How can a small helical protein grip a surface built largely of strands and loops, where greasy side chains lie beside charged ones? Burying the former pays, but any polar group stripped of water needs a new partner. That is the problem posed by this site on a DUF1653 domain-containing protein from Bacillota.

Target sequence: MDELEERKIELRNHKGRMVRHYKNKEYIILDIALHTETEEELVIYKALYGECGVFARPIDMFVSEISTEMDLENSQKWRFELI

The starting design, an 83-residue minibinder: MLTPEEENLLESINLARSRVENPDGGDPEEVIRYGKLRAFSASLFARLVAGRDPETARKYAEAAGRISERAVELLREYEEESQ

This is the structural model for those sequences.
Amino acid sequence: MDELEERKIELRNHKGRMVRHYKNKEYIILDIALHTETEEELVIYKALYGECGVFARPIDMFVSEISTEMDLENSQKWRFELI
Amino acid sequence: MLTPEEENLLESINLARSRVENPDGGDPEEVIRYGKLRAFSASLFARLVAGRDPETARKYAEAAGRISERAVELLREYEEESQ
Repeated sequence: MDELEERKIELRNHKGRMVRHYKNKEYIILDIALHTETEEELVIYKALYGECGVFARPIDMFVSEISTEMDLENSQKWRFELI
Repeated sequence: MLTPEEENLLESINLARSRVENPDGGDPEEVIRYGKLRAFSASLFARLVAGRDPETARKYAEAAGRISERAVELLREYEEESQ
């Protein structure tokens, strides 16, 4: 089982947990939903900055690694890390 | 016995409390946002445990109300200082 699959398994037990996006913005995980038309699992999360909006992102993208080309100075490996 | 979500919410309540009470490097807007997060998390926790532990549910629901009132007070103070 690779790291990506391990992180998906871990994430499913973290509803209600705060996380940090690699751009240093923080969120709280609200739920994991099933998109009825695409059958994708979506992580539902709420921003802890600005207007505190609610967002959805496919679970594969939520747990994915950031590209080194996207932010060479970022010390965070994954797109979202648990706090 | 708490569910994983309930345990996570308690952790988020505690972390948000720390952010509100320890304003080092703190943006006043950040303090207000974490106060709101603390109230949100306490309210949700109260609803999740109500059927099993109504006394604890009432405690956290009342705490959520007090936290929300304090967040409004902090917002007013912030607006007054920014004039």

All structures here are modelled, and all binding outcomes are predicted from them rather than measured. Each variant is compared with the parent sequence, meaning the best design so far. Edits are always in the binder, and target residues are marked as such.

Q: The starting design has no reliable placement on the target, so its contacts are unknown. What's the likely effect of Arg19 to Leu in helix 1, with Arg33 to Asn and Phe40 to Glu in helix 2?

A: Likely a loss in binding. The variant remains unplaced, leaving no contacts to explain why.

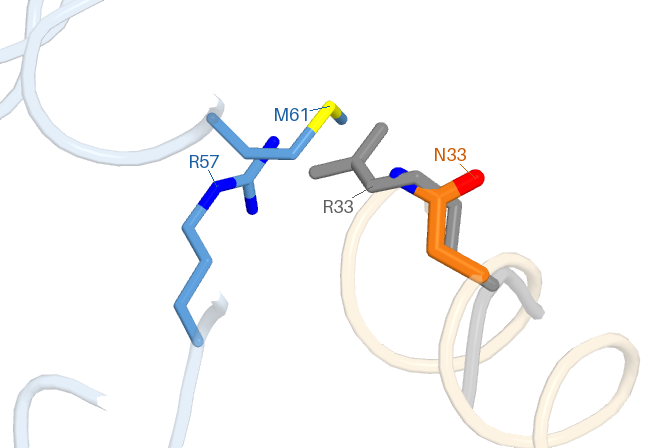
Arg33 to Asn near target Arg57 and Met61, with the old binder laid onto the new pose; old side chains are gray, new ones orange and target residues blue. Each close-up shows one of several predicted models, with close polar atoms joined by dashes; the text goes by what most predictions agree on, which may be fewer bonds.

Q: Are Glu5 to Val in helix 1 and Leu37 to Met, also without known contacts, predicted to strengthen or weaken binding?

A: They are predicted to weaken it. Again, no dependable complex emerges to suggest a cause.

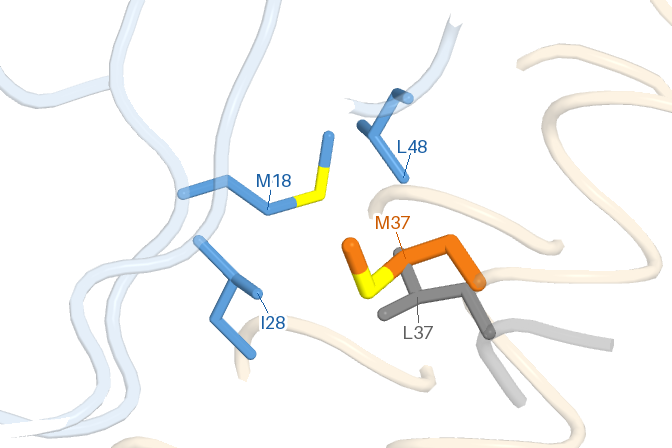
Leu37 to Met near target Met18, Ile28 and Leu48.

Q: Do Leu9 to Gln in helix 1 and Arg33 to Gln, neither with an established partner, improve binding, or are they a liability?

A: The pair is a predicted liability. Docking stays uncertain, and the parent sequence stands.

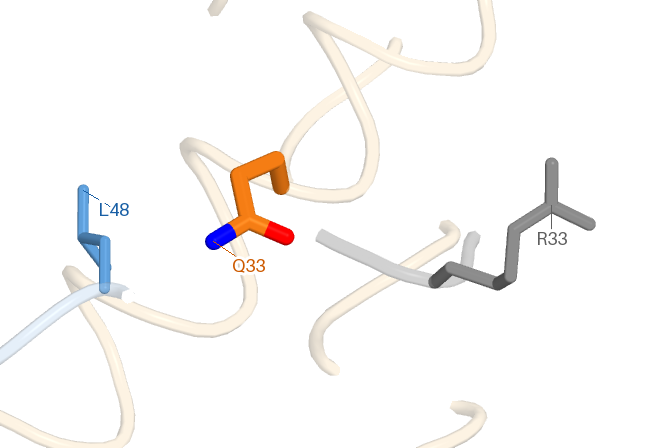
Arg33 to Gln near target Leu48, with the old binder laid onto the new pose.

Q: How do Glu5 to His and Ser12 to Thr, both in helix 1 of the still unplaced binder, compare with the parent sequence?

A: They probably outperform it, and both are kept. A credible complex appears: His5 rests against target Lys15, while Thr12 hydrogen-bonds to the backbone of target Gly16 and touches target Met18. Threonine offers both a hydroxyl and a methyl, which may suit this mixed patch, though either edit could be responsible.

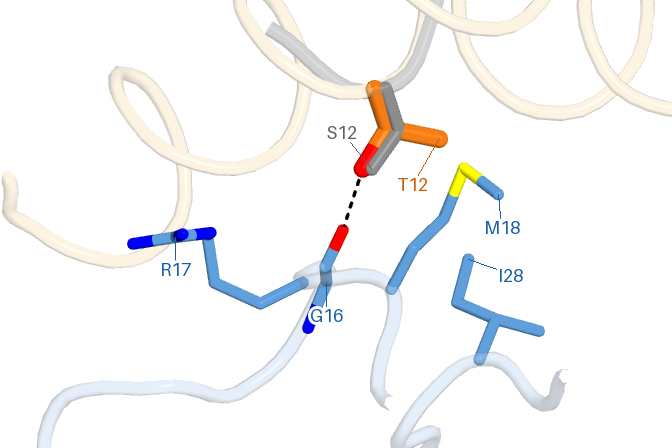
Ser12 to Thr near target Gly16, Arg17, Met18 and Ile28.

Q: Glu11 in helix 1 forms a salt bridge with target Arg17, Arg33 lies against target Leu48, Tyr49 and Cys52, and Glu69 in helix 3 has no steady partner. What's the likely effect of Glu11 to Ile, Arg33 to Pro and Glu69 to Arg?

A: Likely a large loss in binding. The placement becomes unreliable. Isoleucine cannot form the salt bridge, one possible cause among three edits.

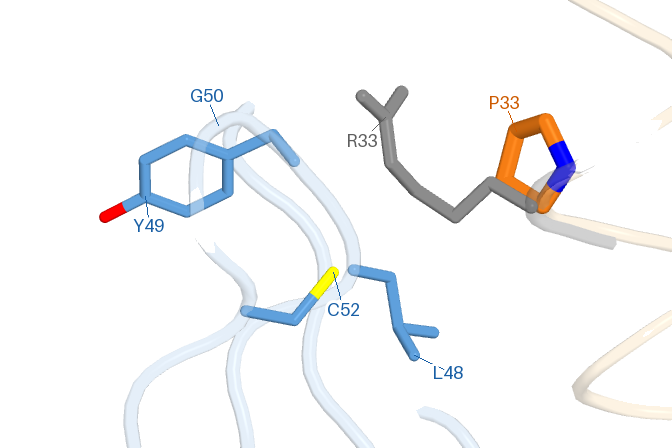
Arg33 to Pro near target Leu48, Tyr49, Gly50 and Cys52, overlaid on the earlier pose.

Q: Pro4 in helix 1 grazes target Asn13, Arg19 pairs with target Glu26 near the like-charged target Arg20, and Arg33 meets the target's Leu48 loop. Are Pro4 to Ala, Arg19 to Ile and Arg33 to Phe predicted to strengthen or weaken binding?

A: They are predicted to weaken it greatly, leaving no trustworthy pose. Losing the Arg19 salt bridge may outweigh any relief from repulsion, but that edit is not isolated.

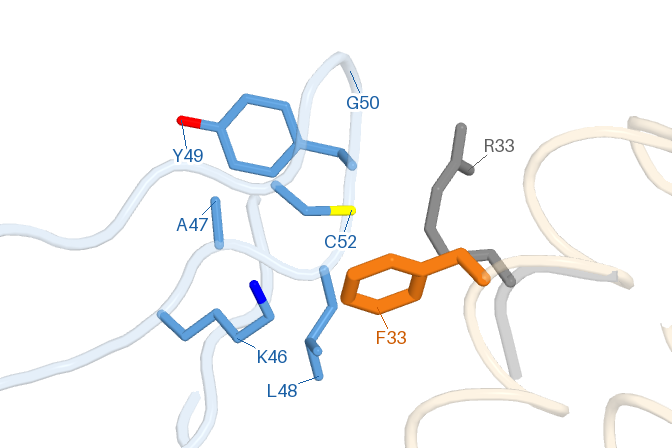
Arg33 to Phe near target Lys46 through Gly50 and Cys52, overlaid on the earlier pose.

Q: Do Glu11 to Ile and Arg33 to Pro, at the contacts with target Arg17 and the target's Leu48 loop, help or hinder without the Glu69 edit?

A: They are a severe predicted liability, again with no settled complex. The earlier loss therefore did not require Arg69.

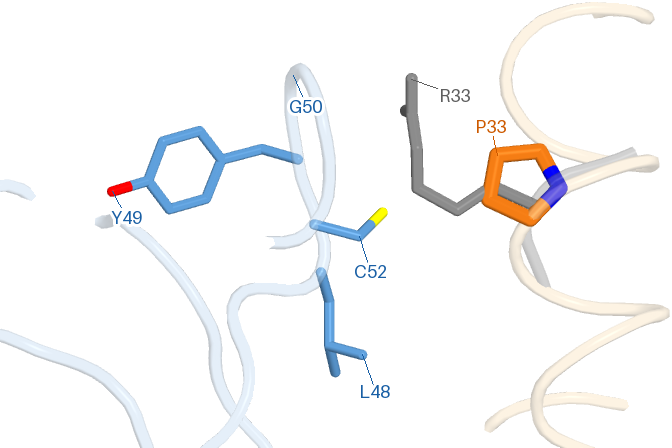
Arg33 to Pro near target Leu48, Tyr49, Gly50 and Cys52, overlaid on the earlier pose.

Q: Pro4 brushes target Asn13, Leu15 in helix 1 contacts target Met18, and Ser43 in helix 2 has no lasting partner. How do Pro4 to Ile, Leu15 to Ile and Ser43 to Asp compare with the parent sequence?

A: They probably outperform it, and all carry forward. Ile4 sits more fully against target Asn13, Ile15 retains target Met18, and Asp43 stays unengaged. Closer packing along helix 1 is a plausible reason.

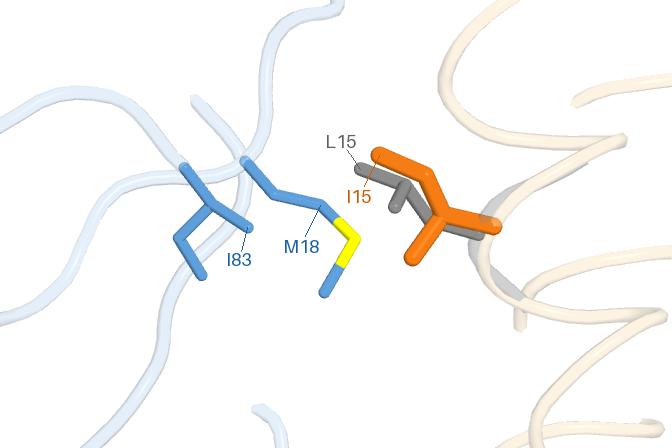
Leu15 to Ile near target Met18 and Ile83.

Q: Leu9 covers target Gly16, and Glu11 now only skims target Arg17. What's the likely effect of Leu9 to His and Glu11 to Lys?

A: Likely a steep loss in binding, with no clear docking. Lysine would put positive charge beside the target's arginine, and histidine may cover the glycine less well.

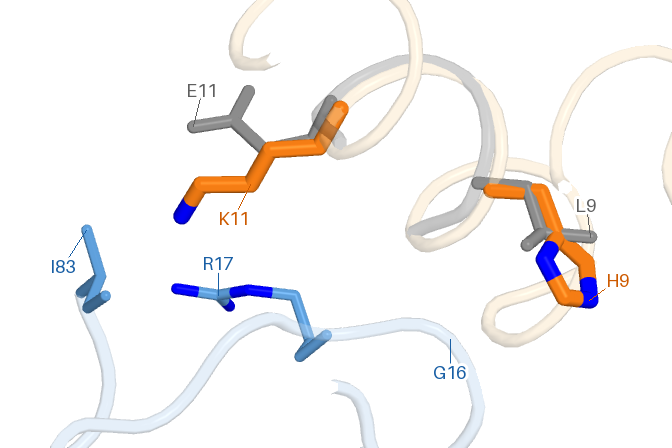
Glu11 to Lys and Leu9 to His near target Gly16, Arg17 and Ile83, overlaid on the earlier pose.

Q: Ala16 in helix 1 makes no steady contact, while Leu37 touches target Met18, Ile28 and Leu48. Are Ala16 to Leu and Leu37 to Val predicted to strengthen or weaken binding?

A: They are predicted to strengthen it, and both join the parent sequence. Leu16 reaches target Met18 and Leu48, while Val37 keeps only the latter. Binder Tyr34 loses its hydrogen bond to target Glu26. Growing one side chain while trimming another may fit this greasy patch better.

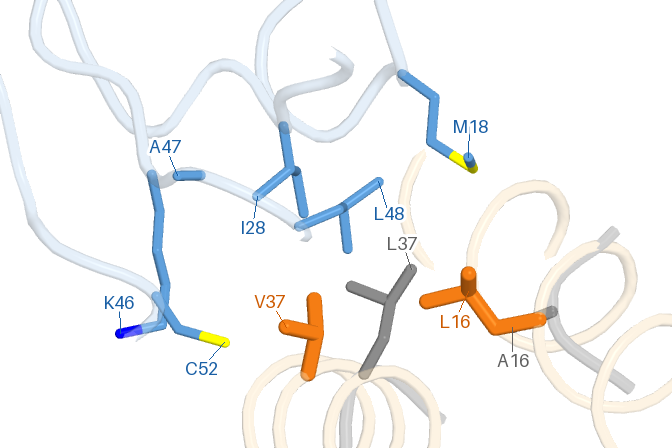
Leu37 to Val and Ala16 to Leu near target Met18, Ile28 and Leu48.

Q: Asn8 in helix 1 hydrogen-bonds to the backbone of target Asn13 and Lys15, and Val37 meets target Leu48. Do Asn8 to Asp and Val37 to Ile improve binding, or are they a liability?

A: They are a major predicted liability, and the pose becomes doubtful. Aspartate lacks the amide that lets asparagine donate hydrogen bonds to backbone carbonyls, a likely cause, although Ile37 could contribute.

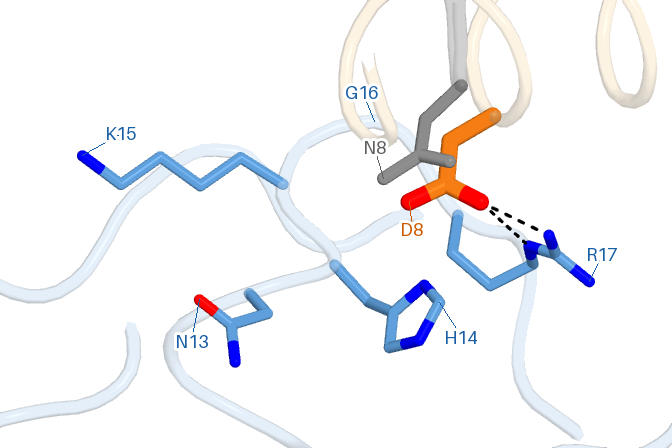
Asn8 to Asp near target Asn13 through Arg17.

Q: Arg33 now lies along target Tyr49, Gly50 and Cys52, hydrogen-bonding to the glycine's backbone, while Lys59 in helix 3 has no steady partner. How do Arg33 to Pro and Lys59 to Glu compare with the parent sequence?

A: They probably outperform it, and both are retained. Pro33 touches only target Tyr49, Glu59 stays unengaged, and Val37 gains target Ile28. A compact proline may let helix 2 settle closer. Its success here points toward Ile11 in the earlier losses, though the parent sequence has since changed.

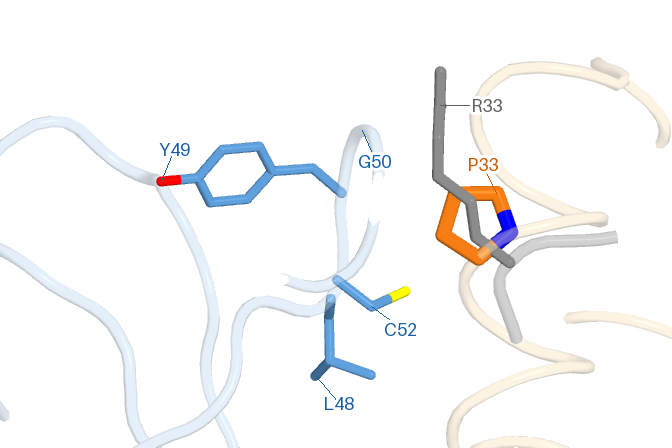
Arg33 to Pro near target Leu48, Tyr49, Gly50 and Cys52.

Q: Leu9 rests on target Gly16, and Ser41 in helix 2 grazes target Ile28. What's the likely effect of Leu9 to Gln and Ser41 to Asp?

A: Likely a large loss in binding, with no convincing complex. Glutamine removes a nonpolar cover, and aspartate brings charge toward a greasy side chain; either could be costly.

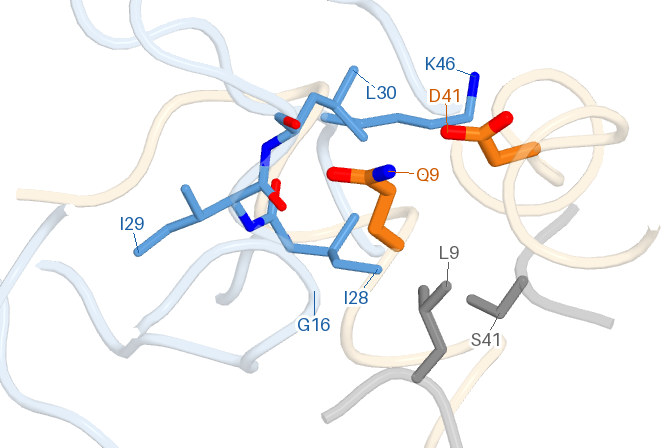
Leu9 to Gln and Ser41 to Asp near target Gly16, Ile28 and Leu30, overlaid on the earlier pose.

Q: Glu11 is again salt-bridged to target Arg17, while Glu80 and Glu81 in helix 3 lack stable contacts. Are Glu11 to Ile, Glu80 to Leu and Glu81 to Ala predicted to strengthen or weaken binding?

A: They are predicted to weaken it sharply, and the placement is lost. Only Glu11 touched the target, making its salt bridge the leading suspect.

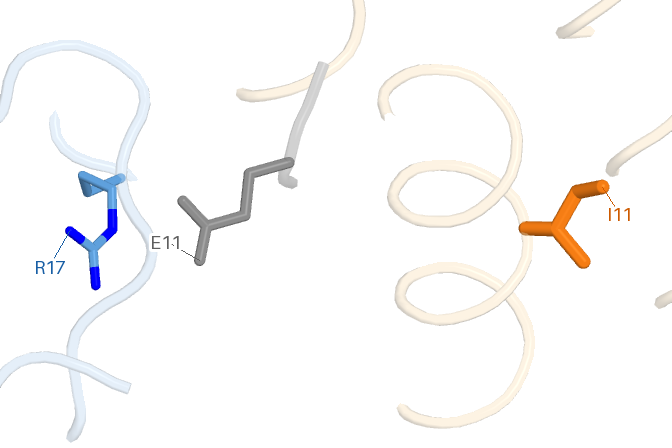
Glu11 to Ile near target Arg17, overlaid on the earlier pose.

Q: Do Glu11 to Ile, at that salt bridge, and Ser41 to Val, at the edge of target Ile28, help or hinder?

A: They are a heavy predicted liability, with no reliable docking. Glu11 is never edited alone, but every variant replacing it fares far worse, suggesting that its charge matters.

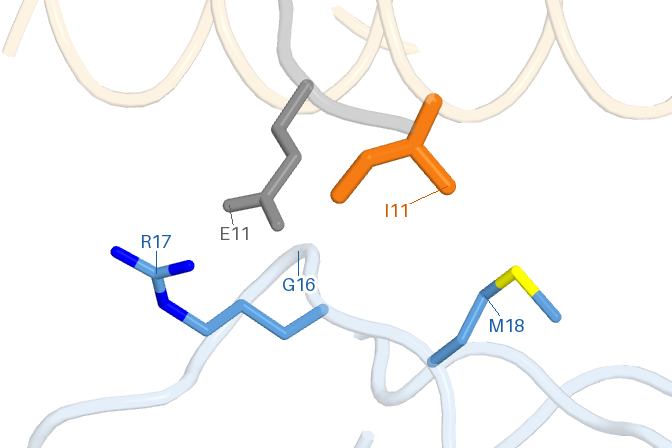
Glu11 to Ile near target Gly16, Arg17 and Met18.

Q: Neither Arg38 in helix 2 nor Leu75 in helix 3 steadily touches the target. How do Arg38 to Phe and Leu75 to Gln compare with the parent sequence?

A: They probably match it, and are not kept. Neither new residue engages the target, which may explain the tie, though Val37 loses target Ile28.

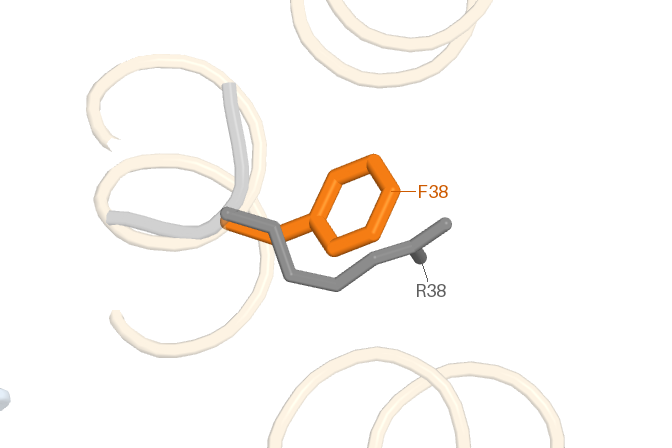
Arg38 to Phe, with no target residue close enough to draw.

The best design is the variant that introduced Pro33 with Glu59. It has a confidently modelled interface and is predicted to bind far better than the start.

Final sequence: MLTIHEENLLETINILRSRVENPDGGDPEEVIPYGKVRAFSADLFARLVAGRDPETAREYAEAAGRISERAVELLREYEEESQ

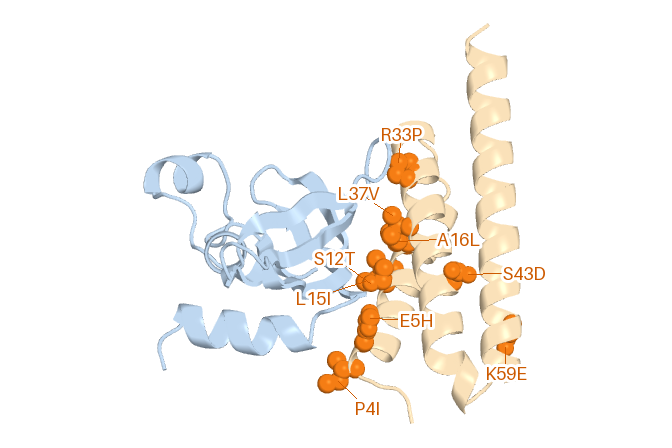
The final complex, with the target pale blue, the binder pale orange and side chains that differ from the start as orange spheres.

So what does this target want? Along binder helix 1, the predictions favor an amide at position 8 and a small hydroxyl side chain at 12 to hydrogen-bond with the target's backbone at Asn13, Lys15 and Gly16. They favor salt bridges from Glu11 to target Arg17 and from Arg19 to target Glu26. Around these, Ile4, His5 and Leu9 cover target Asn13, Lys15 and Gly16, while nonpolar Ile15 and Leu16 meet target Met18.

On helix 2, the predictions favor compact Pro33 against target Tyr49 and Val37 against target Ile28, Leu48 and Cys52. Tyr34 adds contact with target Leu48, Lys36 with target Cys52, and Phe40 with target Leu30 and Lys46.

The predictions disfavor removing or reversing the charge at binder position 11, polar residues at 9, isoleucine or leucine at 19, and acids at 8, 40 or 41. Because edits always come in groups, these preferences remain inferences, with Glu11 the best supported.